The target was a Fis family transcriptional regulator from a Gammaproteobacteria bacterium.

Target sequence: MARRRNKHLGSSFDEFLQTEGLYEEVTALAWKRVLSWEVAEAMKKEGISKSEMAKRMGTSRSQLERLLDPKNPNILLETVQKAAAAVGKRLTIGLTDAPRAA

Starting nanobody (VHH), numbered sequentially along the chain: QVQLQESGGGLVQPGGSLRLSCAASGRTFSSSLAGWFRQAPGKGREFVASIIWRTGETDYTDSVKGRFTISRDNAKNTMYLQMNNLKPEDTATYYCARLIVSMSDSDLTLYVHWGQGTQVTVSS

This is the structural model for those sequences.
């Protein structure tokens, strides 16, 4: 297979999970709940309101609400990066090699 | 470095039971989605079960509902898959995986880790 594996940060989390062989719609929702919880906890720890968070991210309040909504699996990795930057952190994405026999 | 190690696979007769374990070594991550996947010869890897580490919420693919139970032991950083009423169709290499979302002082981290696999064979 000569084609480049897709690792686009501009793609949806659903597409990322499909590339890693982890995709099921239910699994994507479970993943999103973990992410939404982590972002919300970081905001709580730093005392950052939703209004202030949206300002830091350079995004609308409604886009932030989508990130924080655990029932909404549709989110761009770029939005996650903006959220990380808004709380003073950098987004790190790690991929491990696929399992091999022996 | 985080490594996942499966154990508990083996050969079992139809109707039998096995319990798989997935132990994580290295750093502990409470903000993760842990799961089991399986791959039969000549087929793609498919989802079996998942658990949200922090809350304990679970999900299963339809073909295993009522027969398989995923659980975790936070103190041992280990998850389990109890497989009951096993069928020949359950024959596969079973892999554990952990999708980590964590917030450290400097990073928001998204990682995918896979185990090496354990063989489950159900034969009459």
């Amino acid at each position: 297979m000569a084609r480049r594996r897709n690792k686009h940060l501009g793609s949806s989390f659903d597409e990322f999970l499909q590339t890693e062989g982890l995709y099921e719609e239910v699994t994507a929702l479970a993943w999103k709940r973990v992410l939404s919880w982590e972002v919300a906890e970081a905001m709580k720890k730093e005392g950052i309101s939703k209004s202030e968070m949206a300002k830091r991210m350079g995004t609308s309040r409604s886009q932030l609400e989508r990130l924080l909504d655990p029932k909404n699996p549709n989110i761009l990795l770029e939005t996650v990066q903006k959220a990380a930057a808004a709380v003073g952190k950098r987004l790190t994405i790690g991929l491990t090699d696929a399992p091999r026999a022996a | 470095q985080v490594q996942l190690q499966e154990s508990g696979g083996g050969l079992v007769q139809p109707g039998g039971s096995l319990r798989l374990s997935c132990a994580a070594s290295g750093r502990t991550f409470s903000s993760s989605l842990a799961g089991w996947f399986r791959q039969a010869p000549g087929k793609g890897r498919e989802f079996v079960a998942s658990i949200i580490w922090r809350t304990g919420e679970t999900d299963y693919t339809d073909s295993v509902k009522g027969r398989f139970t995923i659980s975790r032991d936070n103190a041992k950083n280990t998850m389990y898959l109890q497989m009951n009423n096993l069928k020949p169709e359950d024959t596969a290499t079973y892999y554990c995986a952990r999708l980590i979302v964590s917030m450290s002082d400097s990073d928001l981290t998204l990682y995918v880790h896979w185990g090496q696999g354990t063989q489950v064979t159900v034969s009459s």

Every structure and effect on binding described here was computed, not measured.

## Trial 1: S106D + L110K

The CDR3 swaps S106D + L110K were predicted to destabilize the complex severely, so the starting design remained the incumbent. Binder Ser106 had paired its backbone with target Arg90. Binder Leu110 had done likewise with target Thr92 and Gly94 while resting its side chain against target Trp31 and Leu91. The variant could not be placed reliably. Burying a charged lysine among nonpolar groups was a plausible cause, though the new aspartate may have contributed.

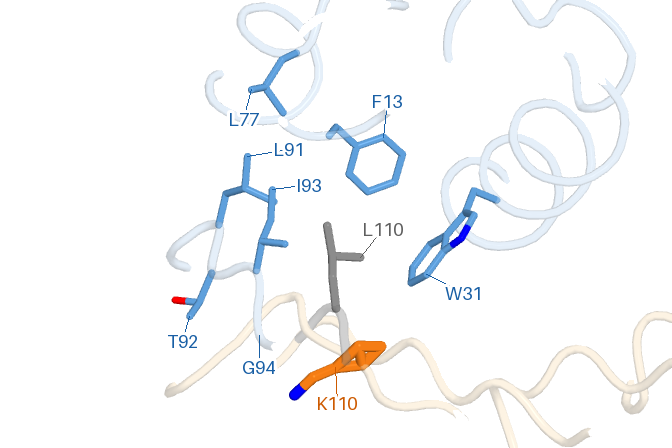
L110K is shown with the old side chain in gray, the new one in orange and target residues, including Trp31 and Leu91, in blue. Dashes in these pictures mark polar contacts in a single prediction; the description keeps to bonds found in a majority of the models.

## Trial 2: S106T + Y111L

With S106T + Y111L in CDR3, the nanobody was predicted to bind more tightly, and this variant became the incumbent. Binder Thr106 kept the backbone hydrogen bond to target Arg90, and binder Leu111 lay against target Gly94 as the tyrosine had. Elsewhere, binder Leu33 reached target Thr27, while binder Ile52 left target Arg33. Threonine's preference for an extended backbone may have suited pairing with the target strand, but the unchanged local contacts did not explain the gain or assign it to either swap.

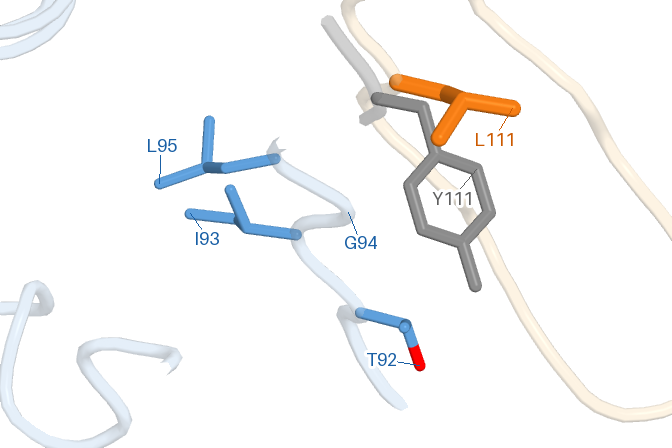
Y111L is shown beside target Thr92, Ile93, Gly94 and Leu95.

## Trial 3: R54H + L110I

R54H + L110I was predicted to be harmful and was dropped. In CDR2, histidine preserved the arginine's contact with target Trp37. In CDR3, isoleucine kept the backbone bonds and the contact with target Leu91 but touched target Phe16 in place of Trp31. Among other shifts, binder Leu99 lost its backbone hydrogen bond to that tryptophan. A side chain branching closer to the backbone may have fitted less well at position 110, although the histidine could have shared the cost.

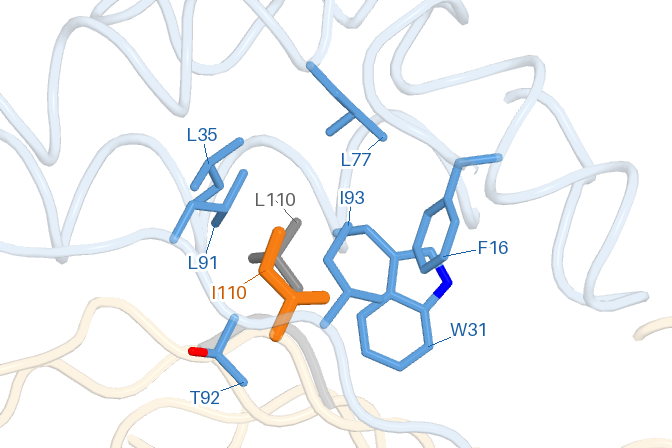
L110I appears among target residues including Phe16, Trp31 and Leu91.

## Trial 4: L33A + V112L

Weaker binding was predicted for L33A + V112L, and the incumbent stood. In CDR1, Leu33 had covered Thr27, Ala30 and Trp31 on the target helix, whereas alanine reached only Ala30. In CDR3, Leu112 retained the valine's contacts with target Leu22 and Leu95 but exchanged target Trp31 for Glu20. Binder Leu99 and Val101 also lost interactions with target Trp31, suggesting that the pair loosened the nonpolar cluster around this ring.

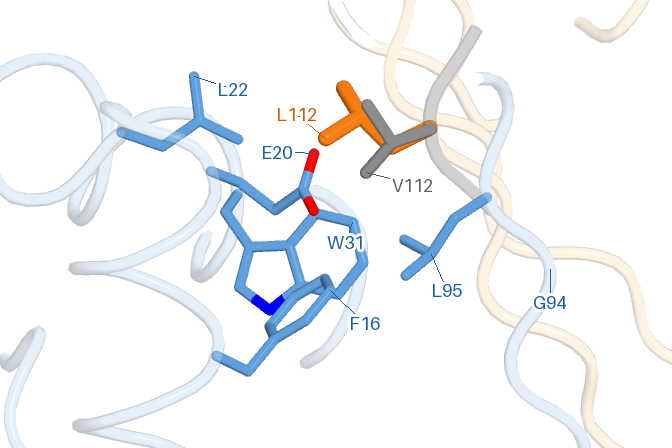
V112L is drawn with target residues including Glu20, Leu22, Trp31 and Leu95.

## Trial 5: L33F + L99W

The aromatic swaps L33F + L99W were predicted to destabilize the complex, and neither was kept. Phenylalanine in CDR1 touched target Val34 instead of Trp31. Tryptophan in CDR3 still met target Trp31, but lacked the leucine's backbone hydrogen bond to it and its contact with target Leu22. Framework Phe37 also parted from target Leu22. The rings may have been too bulky for spaces that the leucines had filled comfortably.

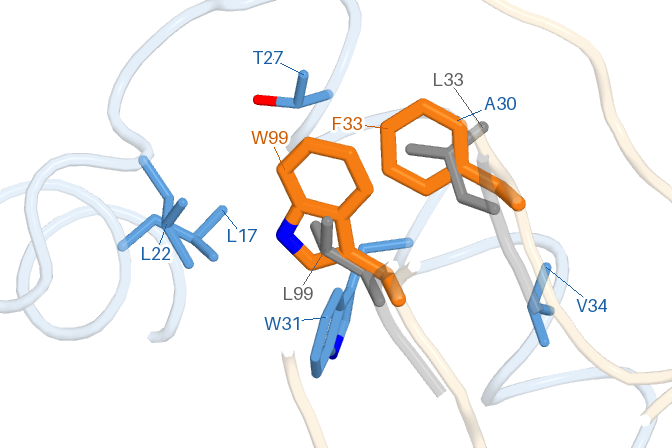
L33F + L99W is shown near target Leu22, Thr27, Ala30, Trp31 and Val34.

## Trial 6: S104T + T109S

S104T + T109S, both in CDR3, was predicted to stabilize the complex and joined S106T + Y111L in the incumbent. Binder Thr104 preserved the serine's backbone hydrogen bond to target Lys89. Where binder Thr109 had simply rested against target Thr92, serine formed a hydrogen bond, and binder Asp107 gained packing against the same residue. A small hydroxyl side chain may have suited this polar spot on the strand, although the two swaps were not tested separately.

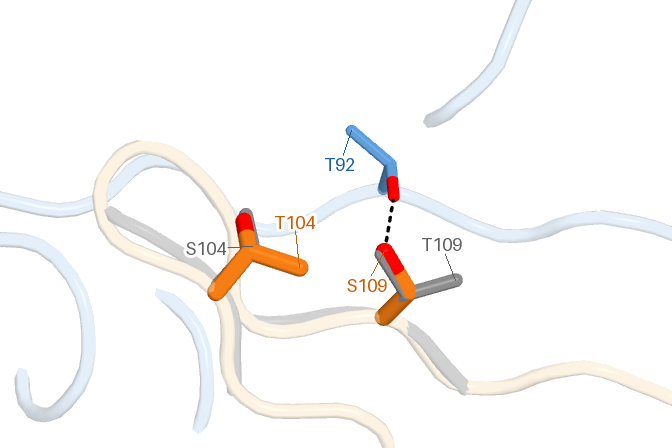
S104T + T109S is shown with target Thr92.

## Trial 7: S32N + D107E

The variant carrying S32N + D107E was predicted to bind more weakly and was set aside. In CDR1, asparagine only grazed target Val34, as serine had. In CDR3, glutamate kept the aspartate's salt bridge to target Arg90 and its contact with target Thr92, and added packing against the arginine. These contacts offered no clear reason for the setback.

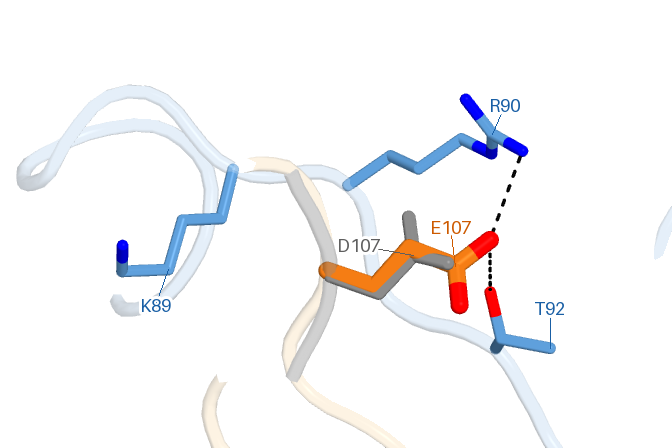
D107E appears beside target Lys89, Arg90 and Thr92.

## Trial 8: S32N + L108M

Pairing S32N + L108M was predicted to be harmful, leaving the incumbent unchanged. Binder position 32 stayed at the fringe of target Val34. In CDR3, methionine kept the leucine's backbone bonds and its contact with target Ala84, and also reached target Val80 and Lys89. However, binder Asp105 lost its backbone hydrogen bond to that lysine. The longer side chain may have disturbed the neighboring loop, though a cost from the asparagine could not be excluded.

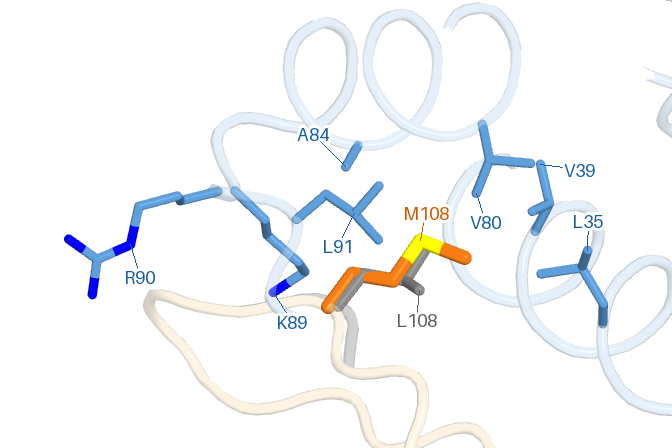
L108M is drawn among target residues including Val80, Ala84 and Lys89.

## Trial 9: S50N + R54H

The CDR2 swaps S50N + R54H were predicted to destabilize the complex and were not adopted. Binder Ser50 had made no consistent contact, and asparagine only brushed target Val26, Thr27 and Ala30. Binder His54 remained against target Trp37, which binder Ser31 now touched too. No lost contact accounted for the result. Arginine's positive charge may have suited the tryptophan ring better than a mostly neutral histidine did.

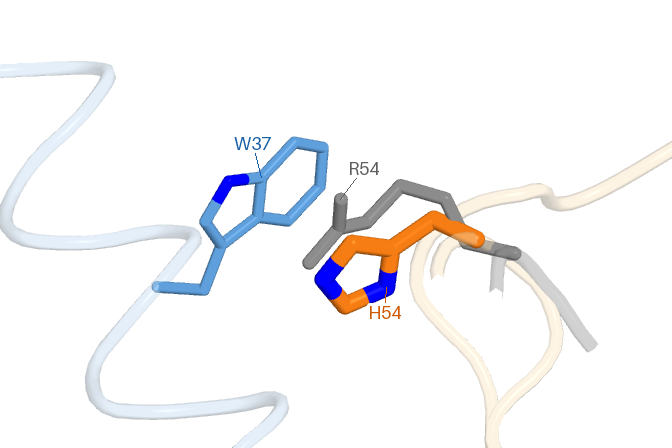
R54H is shown next to target Trp37.

## Trial 10: R54H + L110I

Applied to the updated incumbent, R54H + L110I was predicted to bind much more weakly and was rejected. Binder His54 still met target Trp37. Binder Ile110 held its backbone bonds, but its side chain lay against target Ile93 rather than Trp31 and Leu91. Despite some new contacts, binder Leu33, Phe37 and Ile52 lost touch with target Thr27, Leu22 and Ala30, respectively. Intact strand pairing apparently could not make up for the rearranged side-chain packing.

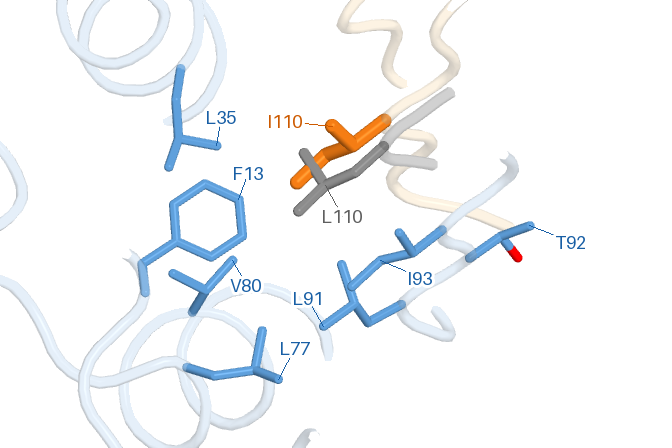
L110I appears with target residues including Leu91, Thr92 and Ile93.

## Trial 11: R54H + V112L

R54H + V112L was predicted to be very harmful, and the incumbent was retained. The CDR2 histidine only skimmed target Val34 and Trp37, where arginine had rested against the latter. Binder Leu112 maintained backbone pairing with target Gly94 and Thr96 but, as in trial 4, traded target Trp31 for Glu20. Poorer contact with both target tryptophans was a reasonable explanation.

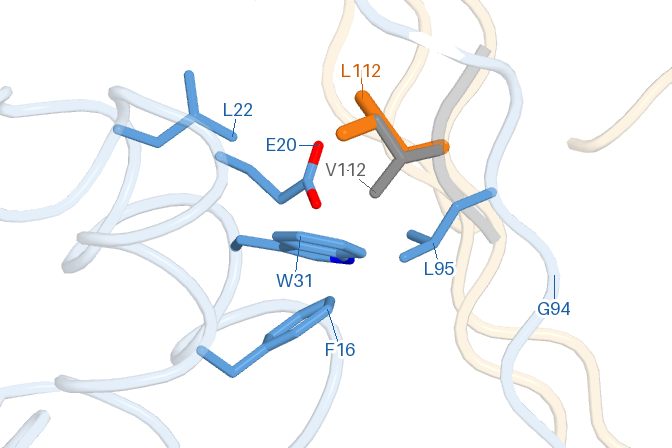
V112L is shown near target Glu20, Leu22, Trp31, Gly94 and Leu95.

## Trial 12: R54I + D107H

Far weaker binding was predicted for R54I + D107H, which was discarded. Isoleucine in CDR2 kept contact with target Trp37, though without arginine's charge. Histidine in CDR3 touched target Arg90 but gave up the aspartate's salt bridge and its contact with target Thr92. Binder Ser109 also lost its hydrogen bond to that threonine. Disruption of this polar network probably contributed.

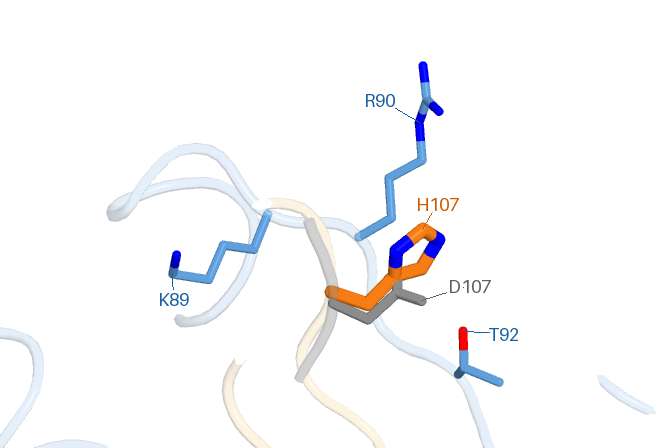
D107H is drawn beside target Lys89, Arg90 and Thr92.

## Trial 13: S31R + L110I

Together, S31R + L110I were predicted to destabilize the complex greatly and were not carried forward. In the incumbent, Ser31 of CDR1 hydrogen-bonded to target Glu38, and Leu110 of CDR3 sat against target Trp31 and Leu91. No dependable binding arrangement emerged for the variant. Arginine may have been too large despite its complementary charge, and the isoleucine had already accompanied poorer predictions.

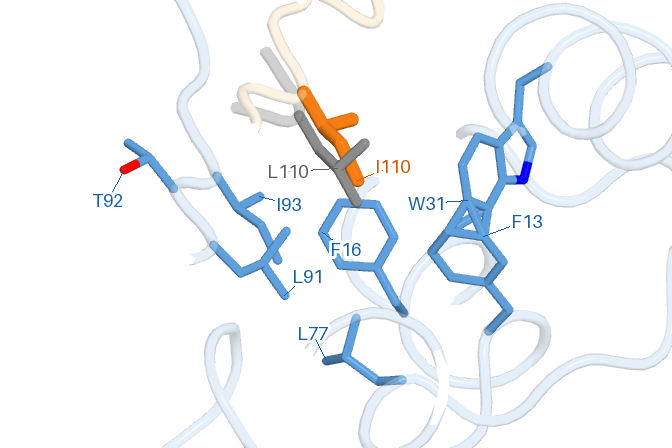
L110I is shown among target residues including Phe16, Trp31, Leu91 and Ile93.

## Trial 14: D107E + L111G

With D107E + L111G in CDR3, the nanobody was predicted to bind far more weakly, so the incumbent stayed. Glutamate preserved the salt bridge to target Arg90 and the contact with target Thr92. Binder Leu111 had covered target Gly94, whereas glycine made only glancing contact with target Trp31 and Gly94. Removing the side chain may have both reduced packing and made the pairing segment too flexible, on top of any cost from the glutamate.

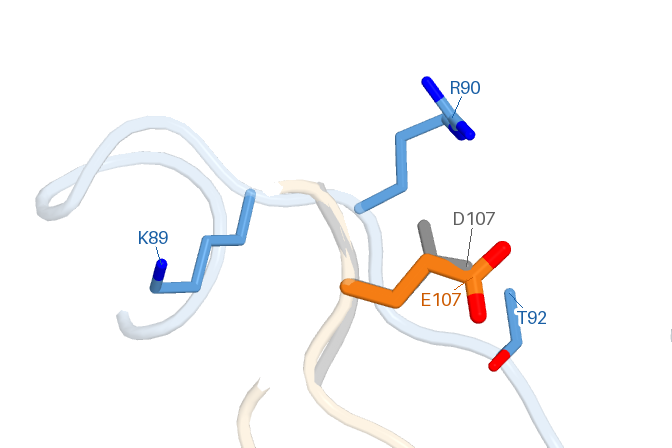
D107E is pictured with target Lys89, Arg90 and Thr92.

## Trial 15: S31A + L110I

S31A + L110I was predicted to be strongly harmful and was dropped. The variant's position on the target was too uncertain for new contacts to be assigned. Alanine lacked the hydroxyl that binder Ser31 could offer target Glu38, and isoleucine reshaped the side chain that had met target Trp31 and Leu91. Because this trial and trial 13 both included L110I, neither established how much the serine mattered by itself.

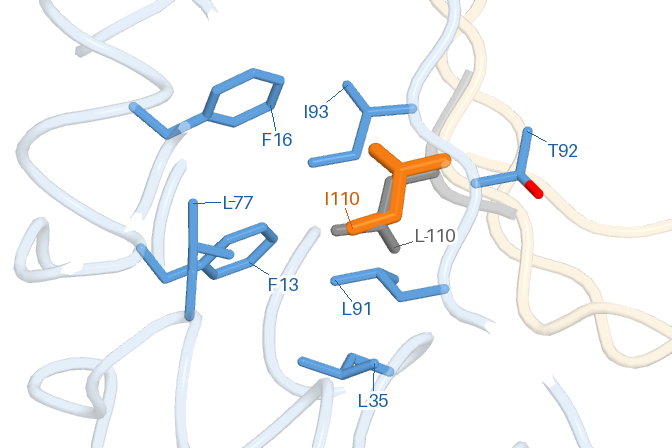
L110I is drawn near target Phe13, Phe16, Leu35, Leu91 and Ile93.

## Trial 16: I52Q + V101K

Severe destabilization was predicted for I52Q + V101K, and neither swap was kept. Ile52 in CDR2 had touched target Ala30, while Val101 in CDR3 had nestled among target Trp31, Val34, Leu35 and Glu38. The variant had no trustworthy placement. Both swaps put polar groups at largely nonpolar parts of the helix, and the nearby target glutamate was perhaps too little compensation for confining a long, charged lysine.

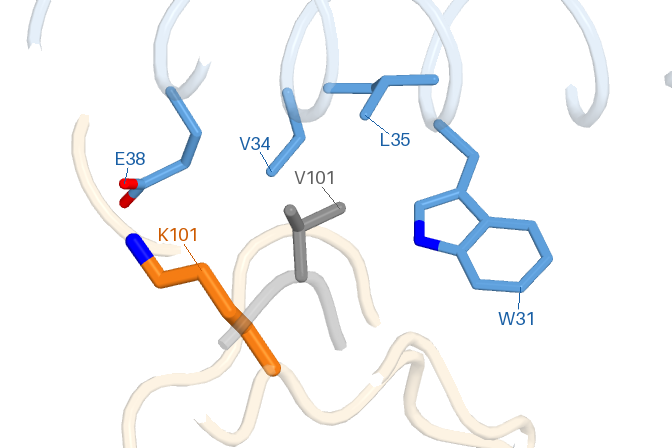
V101K is shown with target Trp31, Val34, Leu35 and Glu38, with the variant superimposed on the earlier design's pose.

## Trial 17: R54Y + L99K

The R54Y + L99K variant was predicted to bind much more weakly and did not replace the incumbent. Binder Arg54 had leaned on target Trp37, and binder Leu99 had lain against target Leu22 and Trp31, with a backbone hydrogen bond to the latter. The new complex could not be modelled with confidence. A charge in the nonpolar cluster was a likely liability, while the tyrosine's share remained unknown.

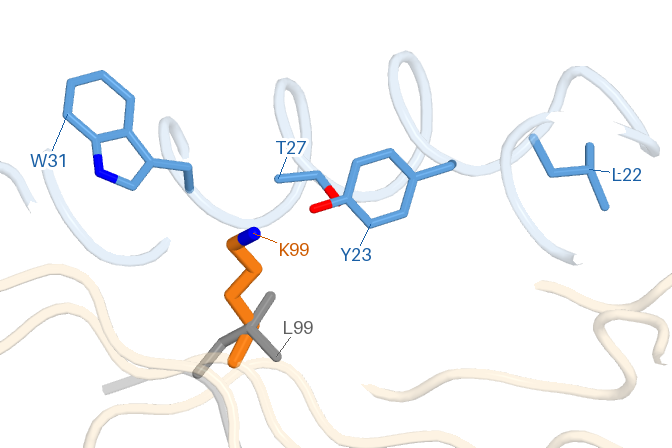
L99K appears with target Leu22, Tyr23, Thr27 and Trp31.

## Trial 18: D105Y + T106A

The adjacent CDR3 swaps D105Y + T106A were predicted to be highly harmful and were rejected. Tyrosine lost the aspartate's backbone hydrogen bond to target Lys89 and scarcely reached target Gly88 and Lys89. Alanine kept the backbone pairing with target Arg90, but binder Val101 lost contact with target Trp31. The original side chains may therefore have helped to shape the loop, even though their contacts involved backbone bonds.

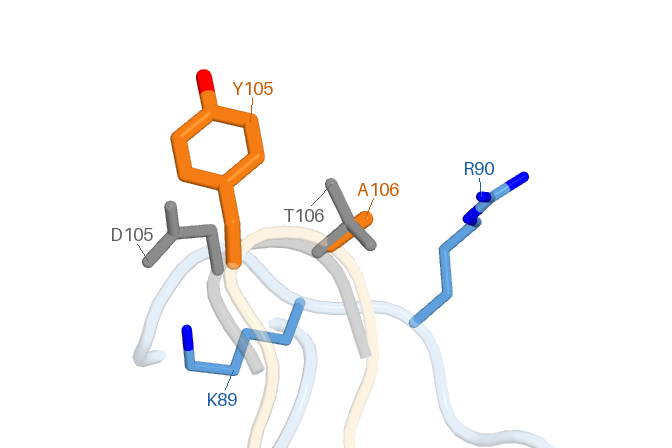
D105Y + T106A is shown beside target Lys89 and Arg90.

## Trial 19: S31D + S32F

In CDR1, S31D + S32F was predicted to destabilize the complex sharply, and the incumbent held. Binder Ser31 had hydrogen-bonded to target Glu38, and binder Ser32 had only brushed target Val34. No reliable arrangement was found for the variant. Repulsion between the aspartate and the target glutamate, crowding by the phenylalanine, or both could have been responsible.

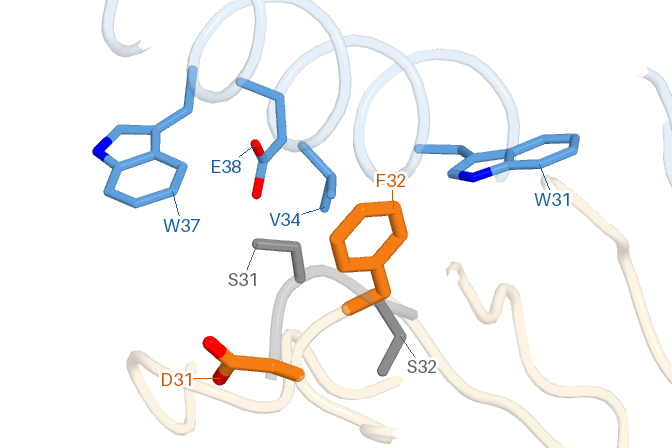
S31D + S32F is shown with target Trp31, Val34, Trp37 and Glu38, with the variant overlaid on the earlier design's pose.

## The final design and what the predictions favored

The best design came from trial 6 and carried S104T + S106T + T109S + Y111L. It was predicted to bind far more tightly than the starting nanobody, through a confidently modelled interface.

Final sequence: QVQLQESGGGLVQPGGSLRLSCAASGRTFSSSLAGWFRQAPGKGREFVASIIWRTGETDYTDSVKGRFTISRDNAKNTMYLQMNNLKPEDTATYYCARLIVSMTDTDLSLLVHWGQGTQVTVSS

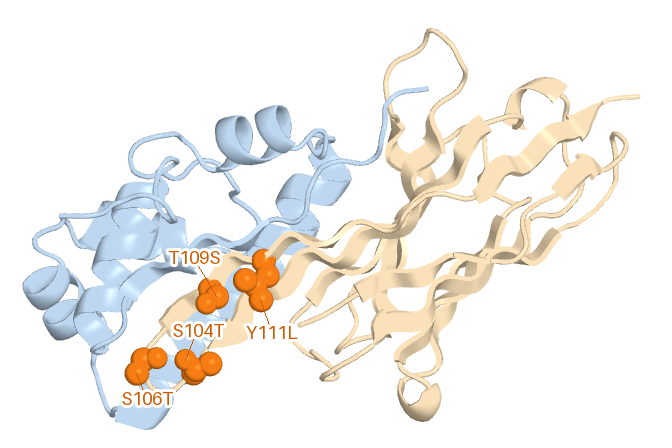
The whole final complex is shown with the target in pale blue, the binder in pale orange and the side chains that differ from the start as orange spheres.

The predictions favored an extended CDR3 running along the target strand, with binder positions 106, 108, 110 and 112 making backbone hydrogen bonds to target Arg90, Thr92, Gly94 and Thr96. The preferred combination had threonines at binder positions 104 and 106, aspartate at 105 and leucine at 111. Binder Asp107 supplied a short acidic partner for target Arg90, and binder Ser109 a small hydrogen-bonding partner for target Thr92. Since all swaps came in pairs, preferences at single positions remained inferences.

Around target Trp31, the predictions favored aliphatic side chains of particular shapes: leucine at binder positions 33, 99 and 110, and valine at 101 and 112. Binder Leu108 extended the nonpolar packing to target Ala84, and framework Phe37 and Trp114 covered target Leu22. Along the helix, the favored design kept binder Ser31 at target Glu38, binder Arg54 at target Trp37, and the never-varied binder Glu57 in a salt bridge with target Arg33.

The predictions weighed against lysine in the nonpolar cluster, glycine in the pairing segment, loss of the acid at binder position 107, and added bulk at binder positions 33, 99 and 105. Even the conservative swaps D107E, L108M, L110I and V112L appeared only in designs predicted to bind more weakly. What they favored was modest tuning along the CDR3 strand that left the packing around target Trp31 intact.